# Side-chain swaps in a minibinder against ribosomal protein uS7c

The starting design was a 65-residue helical minibinder set against a largely helical face of the eukaryotic small ribosomal subunit protein uS7c. All structures were computed models of the two proteins together, and all binding outcomes were predicted from them, not measured.

Target: MSRRGTAENKIQKSDPIYRNRVVNMLINHIMKHGKKALAYRIFYRALKRIQQKTGQKNPLHVLREAVLEVTPKIAVKARRVSGSIQQVPIEIKSAQGKALAIRWLLVASRKRPGQNMAFKLSSELVDAAKGRGDAIRKKEETKKMAEANRTRAHSR

Starting binder: SIWREYLEGARSEEGRLAAAMMALPEAFEEGLNPREVFREMAKYLNERNRRRLRDFYRELEEEDQ

Folding the sequences together gives this model.
């Protein structure tokens, strides 16, 4: 048996599963009542559907592209300004932006018609990777709201 | 399998557990031998993470019924 050795040393070691924080966050947003096994099954089924729809050998690539497309760089946050609550633009760091993108993708997925969560999730992810879908619209609305309130960023 | 590359590239205990937790649902969904997949994945885990994988395996069995 010669499956060990030099060839393994030349395999690119990029993207260990531990560093796939996107997958972990997505699983947590799918999960209901602590049923982790069900969430993993839904996720696996969604990946298979993405593979079937796109022909991509590695459907995780589509997931990564979907998250990148939905990730905001700027958002608004409610703040007390002079005794009133106003929407104030804030810059979003990469980790926080990815968390928002995952939430928006799951919310958008659940709103799709049908009972099959894996089908709904795969459909939203494929659309998002192409710059389409409700999660993309949410990102664009958030960007527009931040732009509309940009003078408040100057005052604070 | 979607996860084989991740298992072969994992260099930490956390990475190996994550790979195993991805591979087991595939085994149940694809009609592979889940018990055999569990045994193979468990070889790469410390005792604590083997127990966590075993608990996850039981949860998958319950969902399959």
């Amino acid at each position: 048996m010669s499956r060990r050795g030099t060839a393994e040393n030349k395999i690119q070691k990029s993207d260990p599963i531990y560093r796939n924080r996107v997958v972990n966050m997505l699983i947590n947003h799918i999960m209901k009542h602590g049923k982790k096994a069900l969430a993993y099954r839904i996720f696996y089924r969604a990946l298979k559907r993405i593979q079937q729809k796109t022909g991509q050998k590695n459907p995780l690539h589509v997931l990564r592209e979907a998250v990148l497309e939905v990730t905001p760089k700027i958002a608004v946050k409610a703040r007390r300004v002079s005794g009133s609550i106003q929407q104030v633009p804030i810059e979003i760091k990469s980790a926080q932006g990815k968390a928002l993108a995952i939430r928006w993708l799951l919310v958008a997925s659940r709103k799709r018609p049908g009972q099959n969560m894996a089908f709904k999730l795969s459909s939203e992810l494929v659309d998002a990777a192409k710059g389409r879908g409700d999660a993309i619209r949410k990102k664009e609305e958030t960007k527009k709201m931040a732009e509309a309130n940009r003078t408040r960023a100057h005052s604070r | 399998s979607i996860w084989r590359e991740y298992l072969e590239g994992a260099r930490s205990e956390e990475g190996r557990l994550a790979a195993a937790m991805m591979a087991l649902p595939e085994a149940f969904e694809e009609g592979l031998n889940p018990r055999e997949v569990f045994r193979e994945m468990a070889k790469y885990l410390n005792e604590r993470n083997r127990r966590r994988l075993r608990d996850f395996y039981r949860e998958l069995e319950e969902e399959d019924q």

Binder helix 1 laid I2, W3 and Y6 across target P16, Y44, L47, P59 and L60. Helix 2 placed M21 and M22 around target Y40 and set E26 and E30 beside Y44, while its E29 formed salt bridges with target R41 and R45. Helix 4 covered target K36, A37, L38, Y40 and R41 with F56, E59, L60, E63 and D64. Each trial modified the best design so far, called the incumbent.

Trial 1. The complex with the Y6L, M21A, F28W variant was predicted to be far weaker than the starting one. Binder Y6 had rested on target P16 and L60, and M21 on target K36 and Y40, whereas F28 only grazed R41. The variant could not be placed reliably, and no single swap could be blamed.

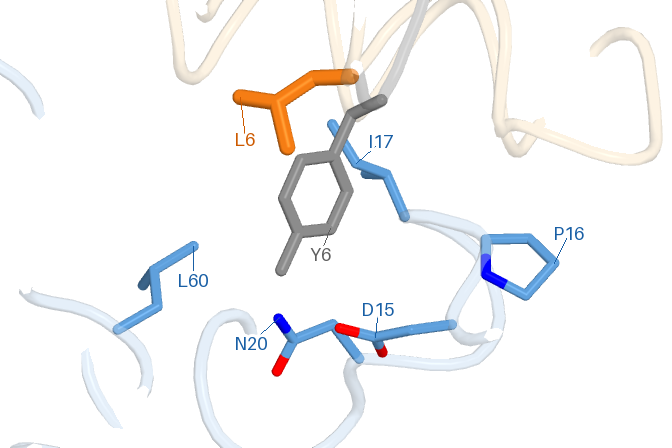
Y6L overlaid on the earlier pose, with the old side chain gray, the new one orange and target D15, P16, I17, N20 and L60 blue. Here and below, any dashes link polar atoms that lie close in one sampled model; the discussion ignores those that don't recur across predictions.

Trial 2. Predicted annotation for A18L: strongly affinity-enhancing. On binder helix 2, alanine had made no lasting contact, while leucine reached target N20, V23 and Y40. The longer nonpolar side chain probably filled space that a methyl group left open. Binder E63 also gained contact with target A37. A18L was carried forward.

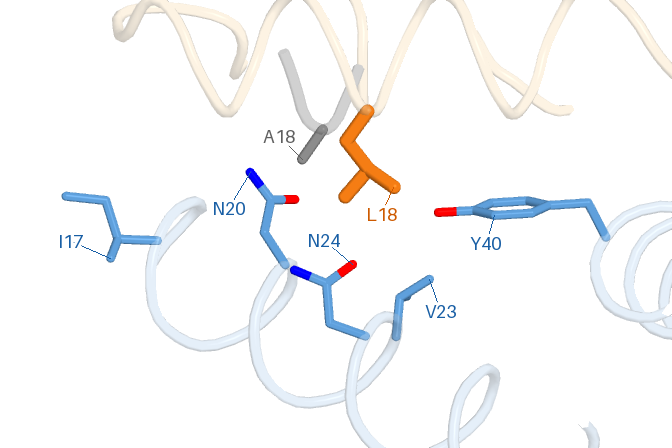
A18L beside target I17, N20, V23, N24 and Y40.

Trial 3. The binder bearing Y6N, M22F and E63K was predicted to engage the target far less tightly than the incumbent. Binder Y6 had touched target R19 and L60, M22 had lain against Y40 and F43, and E63 had bonded to the L38 backbone and paired with R41. With no dependable pose, the effects of lost bulk, added bulk and reversed charge could not be separated.

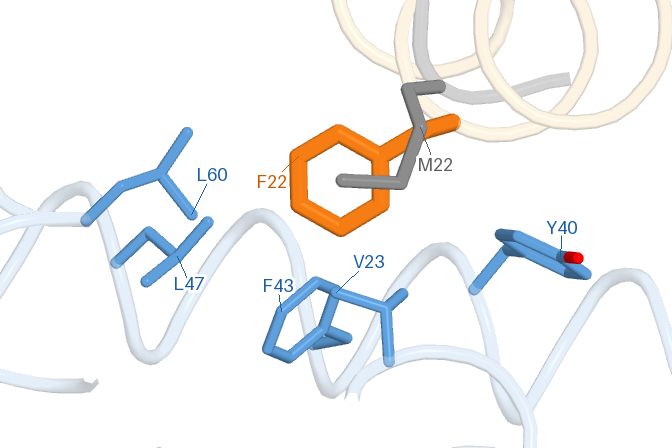
M22F overlaid on the earlier pose, among target V23, Y40, F43, L47 and L60.

Trial 4. L60V was expected to impair binding severely. This leucine on binder helix 4 had sat against target A37 and R41. Valine is shorter and less suited to helices, either of which may have mattered, but the variant had no reliable placement to inspect.

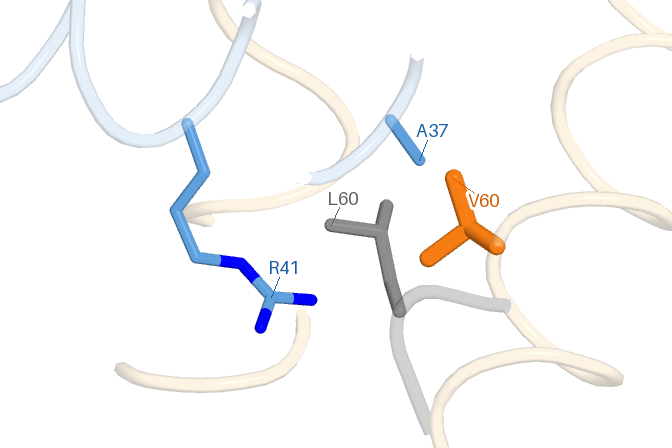
Binder L60V next to target A37 and R41.

Trial 5. Carrying L60F, the binder was predicted to attach far less firmly. A rigid ring replaced the leucine beside target A37 and R41. It may have fitted poorly among the neighboring side chains, although the modeled complex was too uncertain to show this.

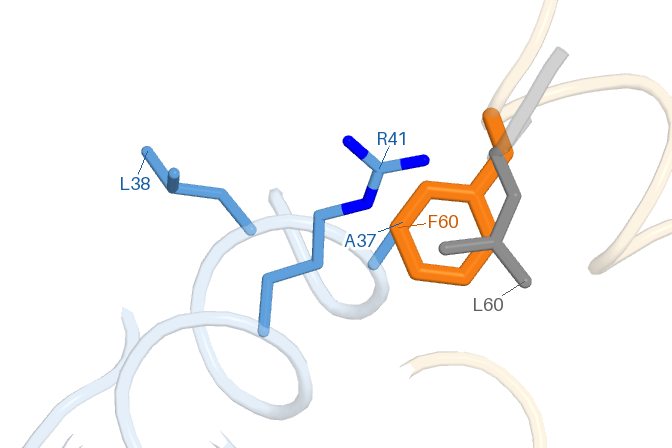
Binder L60F overlaid on the earlier pose, near target A37, L38 and R41.

Trial 6. The E59R variant formed a far weaker predicted complex than the incumbent. Binder E59 had hydrogen-bonded to the backbone of target K36 and A37, at the start of a helix. Exposed amide groups at such sites suit a carboxylate, and arginine cannot accept their hydrogen bonds. That plausibly explained why no credible pose emerged.

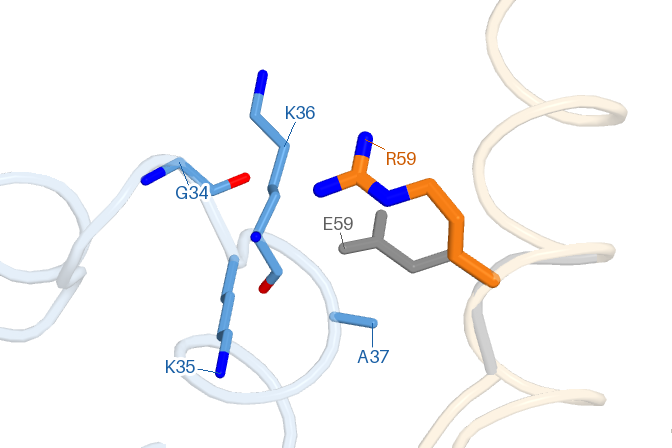
E59R overlaid on the earlier pose, by target G34, K35, K36 and A37.

Trial 7. Computed annotation for Y6P: strongly affinity-reducing. The tyrosine had leaned on target R19 and L60, and the proline variant found no trustworthy placement. Proline lacks a backbone amide hydrogen and may have distorted binder helix 1.

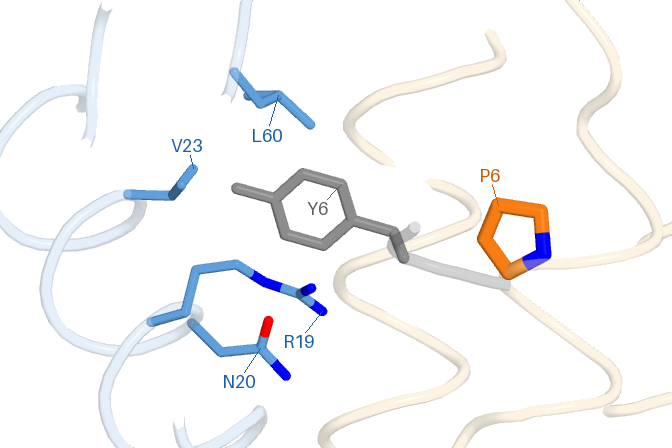
Y6P overlaid on the earlier pose, facing target R19, N20, V23 and L60.

Trial 8. The binder bearing E5N, L60F and E63I engaged the target less tightly than the incumbent, according to the prediction. Binder N5 newly met target N58, and F60 retained contact with A37 and R41. I63 still touched target A37 but gave up the L38 backbone bond and the R41 salt bridge. Elsewhere, binder W3 lost target L47 and binder P25 gained Y44. The phenylalanine could thus be accommodated in this combination, though the contacts did not explain why the penalty was milder than for L60F alone.

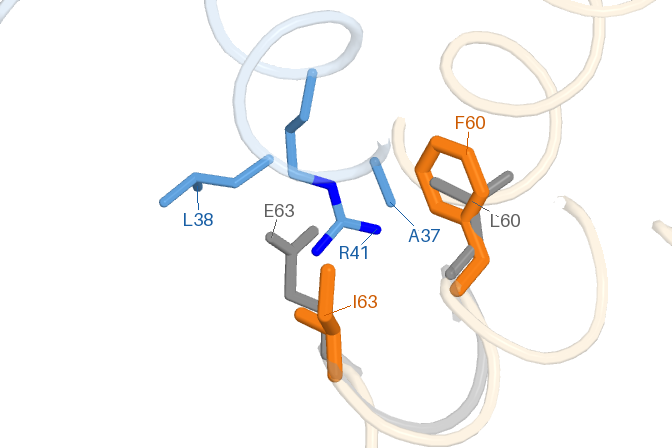
Binder E63I and L60F with target A37, L38 and R41.

Trial 9. Together, S12T, E14S and P25V were expected to improve binding greatly. Binder P25 had contacted only target R41, whereas V25 spanned Y40, R41 and Y44. In the loop, T12 merely brushed target N20, and on helix 2, S14 brushed N20 and N24. Binder M22 gained target Y44, while M21 lost K36. Valine plausibly added nonpolar contact and relieved a proline's strain on the helix, but it was never tested alone. All three swaps joined A18L in the incumbent.

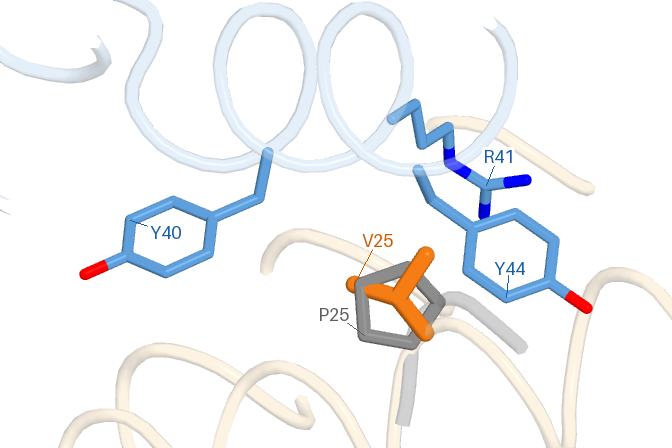
P25V facing target Y40, R41 and Y44.

Trial 10. Carrying F28V, F56L and E63K, the binder was predicted to attach about as firmly as the incumbent. Binder position 28 stayed marginal, L56 kept target A37 but lost K36 and Y40, and K63 only skimmed R41, without glutamate's polar bonds. Binder E59 gained target K36, while L18 lost Y40. The contacts did not explain why these losses cost so little. The swaps were not kept.

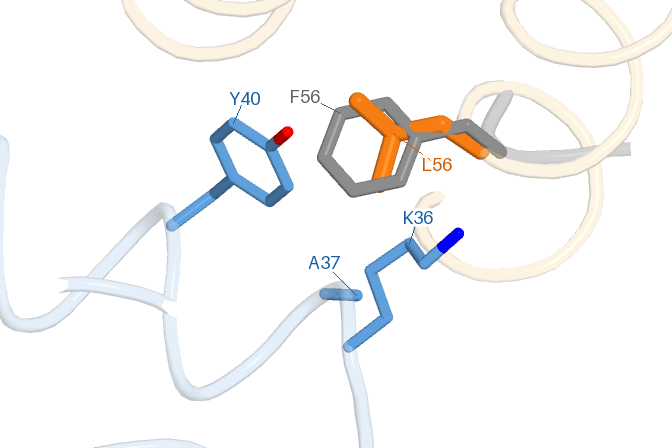
F56L beside target K36, A37 and Y40.

Trial 11. The modeled complex with the Y6E variant was about as tight as the incumbent's. Glutamate preserved contact with target L60 and replaced tyrosine's packing against R19 with a salt bridge, while binder I2 lost target P59. The charge pair may have compensated for the missing ring. The incumbent retained Y6.

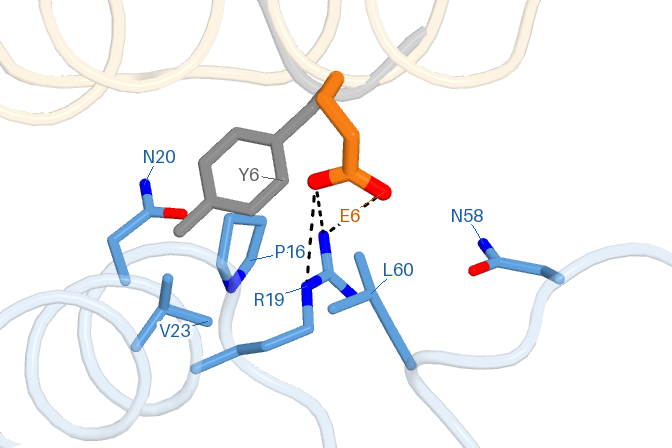
Y6E among target P16, R19, N20, V23, N58 and L60.

Trial 12. Predicted annotation for S14Y, E26F and E59Y: strongly affinity-reducing. Binder S14 had lightly touched target N20 and N24, E26 had lain against Y44, and E59 had bonded to the A37 backbone. No reliable pose remained. Removing the E59 carboxylate echoed trial 6, but any of the new rings could have contributed.

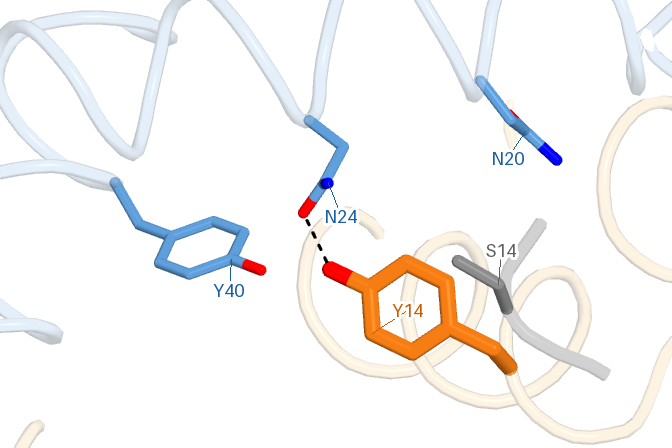
S14Y near target N20, N24 and Y40.

Trial 13. The binder bearing L60Q was computed to engage the target about as tightly as the incumbent. Glutamine kept leucine's contacts with target A37 and R41 and added hydrogen bonds to R41 and the A37 backbone. However, binder F56 and E59 lost their hold on target A37, and L18 lost Y40. Gains and losses may have canceled, and the leucine stayed.

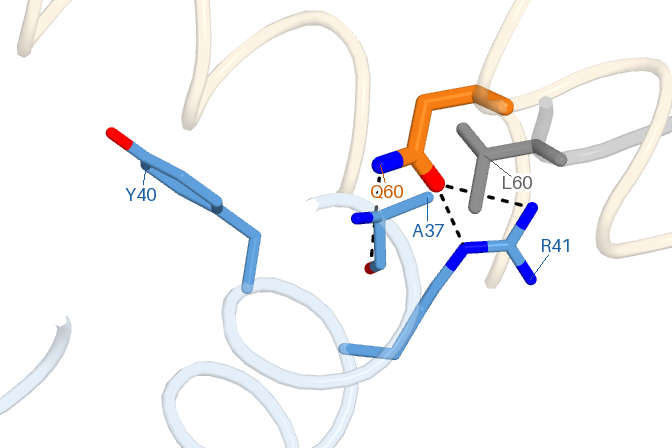
Binder L60Q with target A37, Y40 and R41.

Trial 14. E63M was expected to make little difference to binding. Glutamate's bond to the target L38 backbone and its salt bridge with R41 gave way to methionine lying along A37, L38 and R41. Binder L60 also lost its backbone hydrogen bond to target R41. As in trial 10, the acid appeared dispensable, but the incumbent was unchanged.

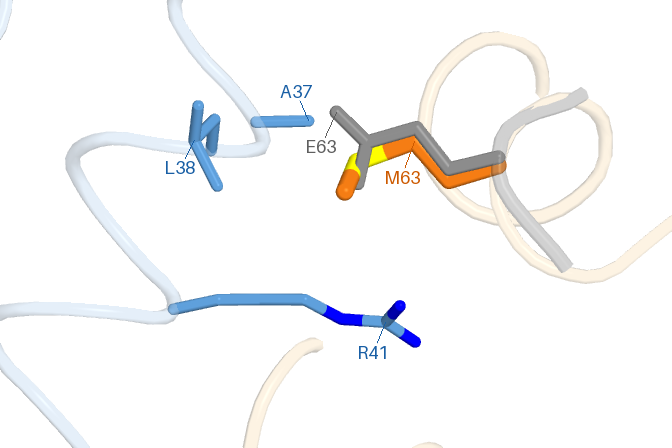
E63M alongside target A37, L38 and R41.

Trial 15. Carrying L18G, E26R and E30K, the binder was predicted to attach far less firmly. Where binder L18 had covered target N20, V23 and Y40, glycine scarcely reached Y40. R26 still lay against target Y44, but K30 lost the hydrogen bond to it. The binder shifted, and its W3 left target L60. The result agreed with trial 2 on the value of leucine, though the charge reversals may also have hurt on this basic surface.

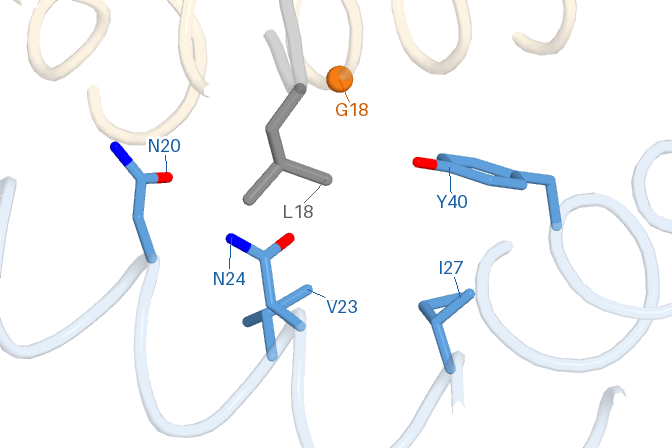
L18G opposite target N20, V23, N24, I27 and Y40.

Trial 16. The complex with the F28I, E29I, F56I variant was predicted to be far weaker than the incumbent's. Binder I29 still touched target Y44 and R45 but could not form glutamate's salt bridges with R41 and R45. I28 remained marginal, I56 lost target A37, and binder L18 lost Y40. Because other swaps at 28 and 56 had been tolerated in trial 10, the missing charge was the likeliest cause, though it was not isolated.

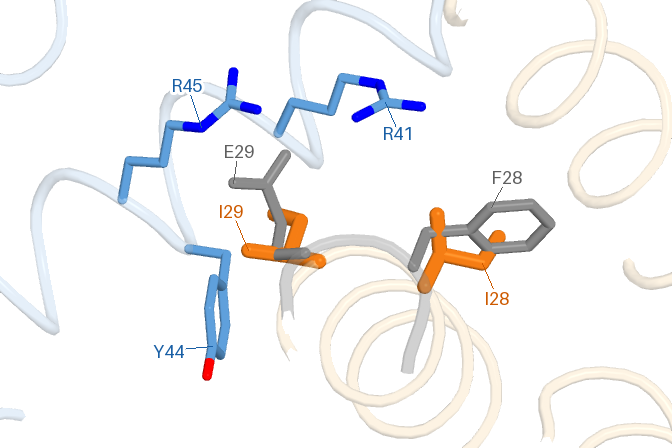
E29I and F28I by target R41, Y44 and R45.

The best design overall came from trial 9. It carried S12T, E14S, A18L and P25V, and was predicted to bind far more tightly than the start.

Final binder: SIWREYLEGARTESGRLLAAMMALVEAFEEGLNPREVFREMAKYLNERNRRRLRDFYRELEEEDQ

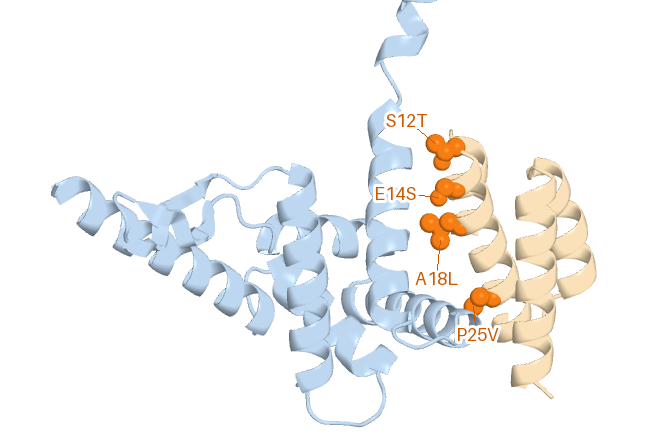
The final complex, with the target pale blue, the binder pale orange and side chains that differ from the start as orange spheres.

The predictions favored a binder whose helix 2 covered target V23, Y40, F43 and Y44 with nonpolar side chains. Leucine at binder position 18 had the clearest support, with M21, M22 and V25 completing the patch. They also favored acids at binder position 29, facing target R41 and R45, and at 59, facing the A37 backbone, although the evidence for 25 and 29 came from combined swaps.

Other binder positions allowed more choice in the final background: tyrosine or glutamate at 6, leucine or glutamine at 60, and glutamate or methionine at 63. The predictions argued against proline at 6, arginine at 59, and valine or phenylalanine at 60. They also disfavored combinations that stripped helix 2 of L18 or of the acids facing the target.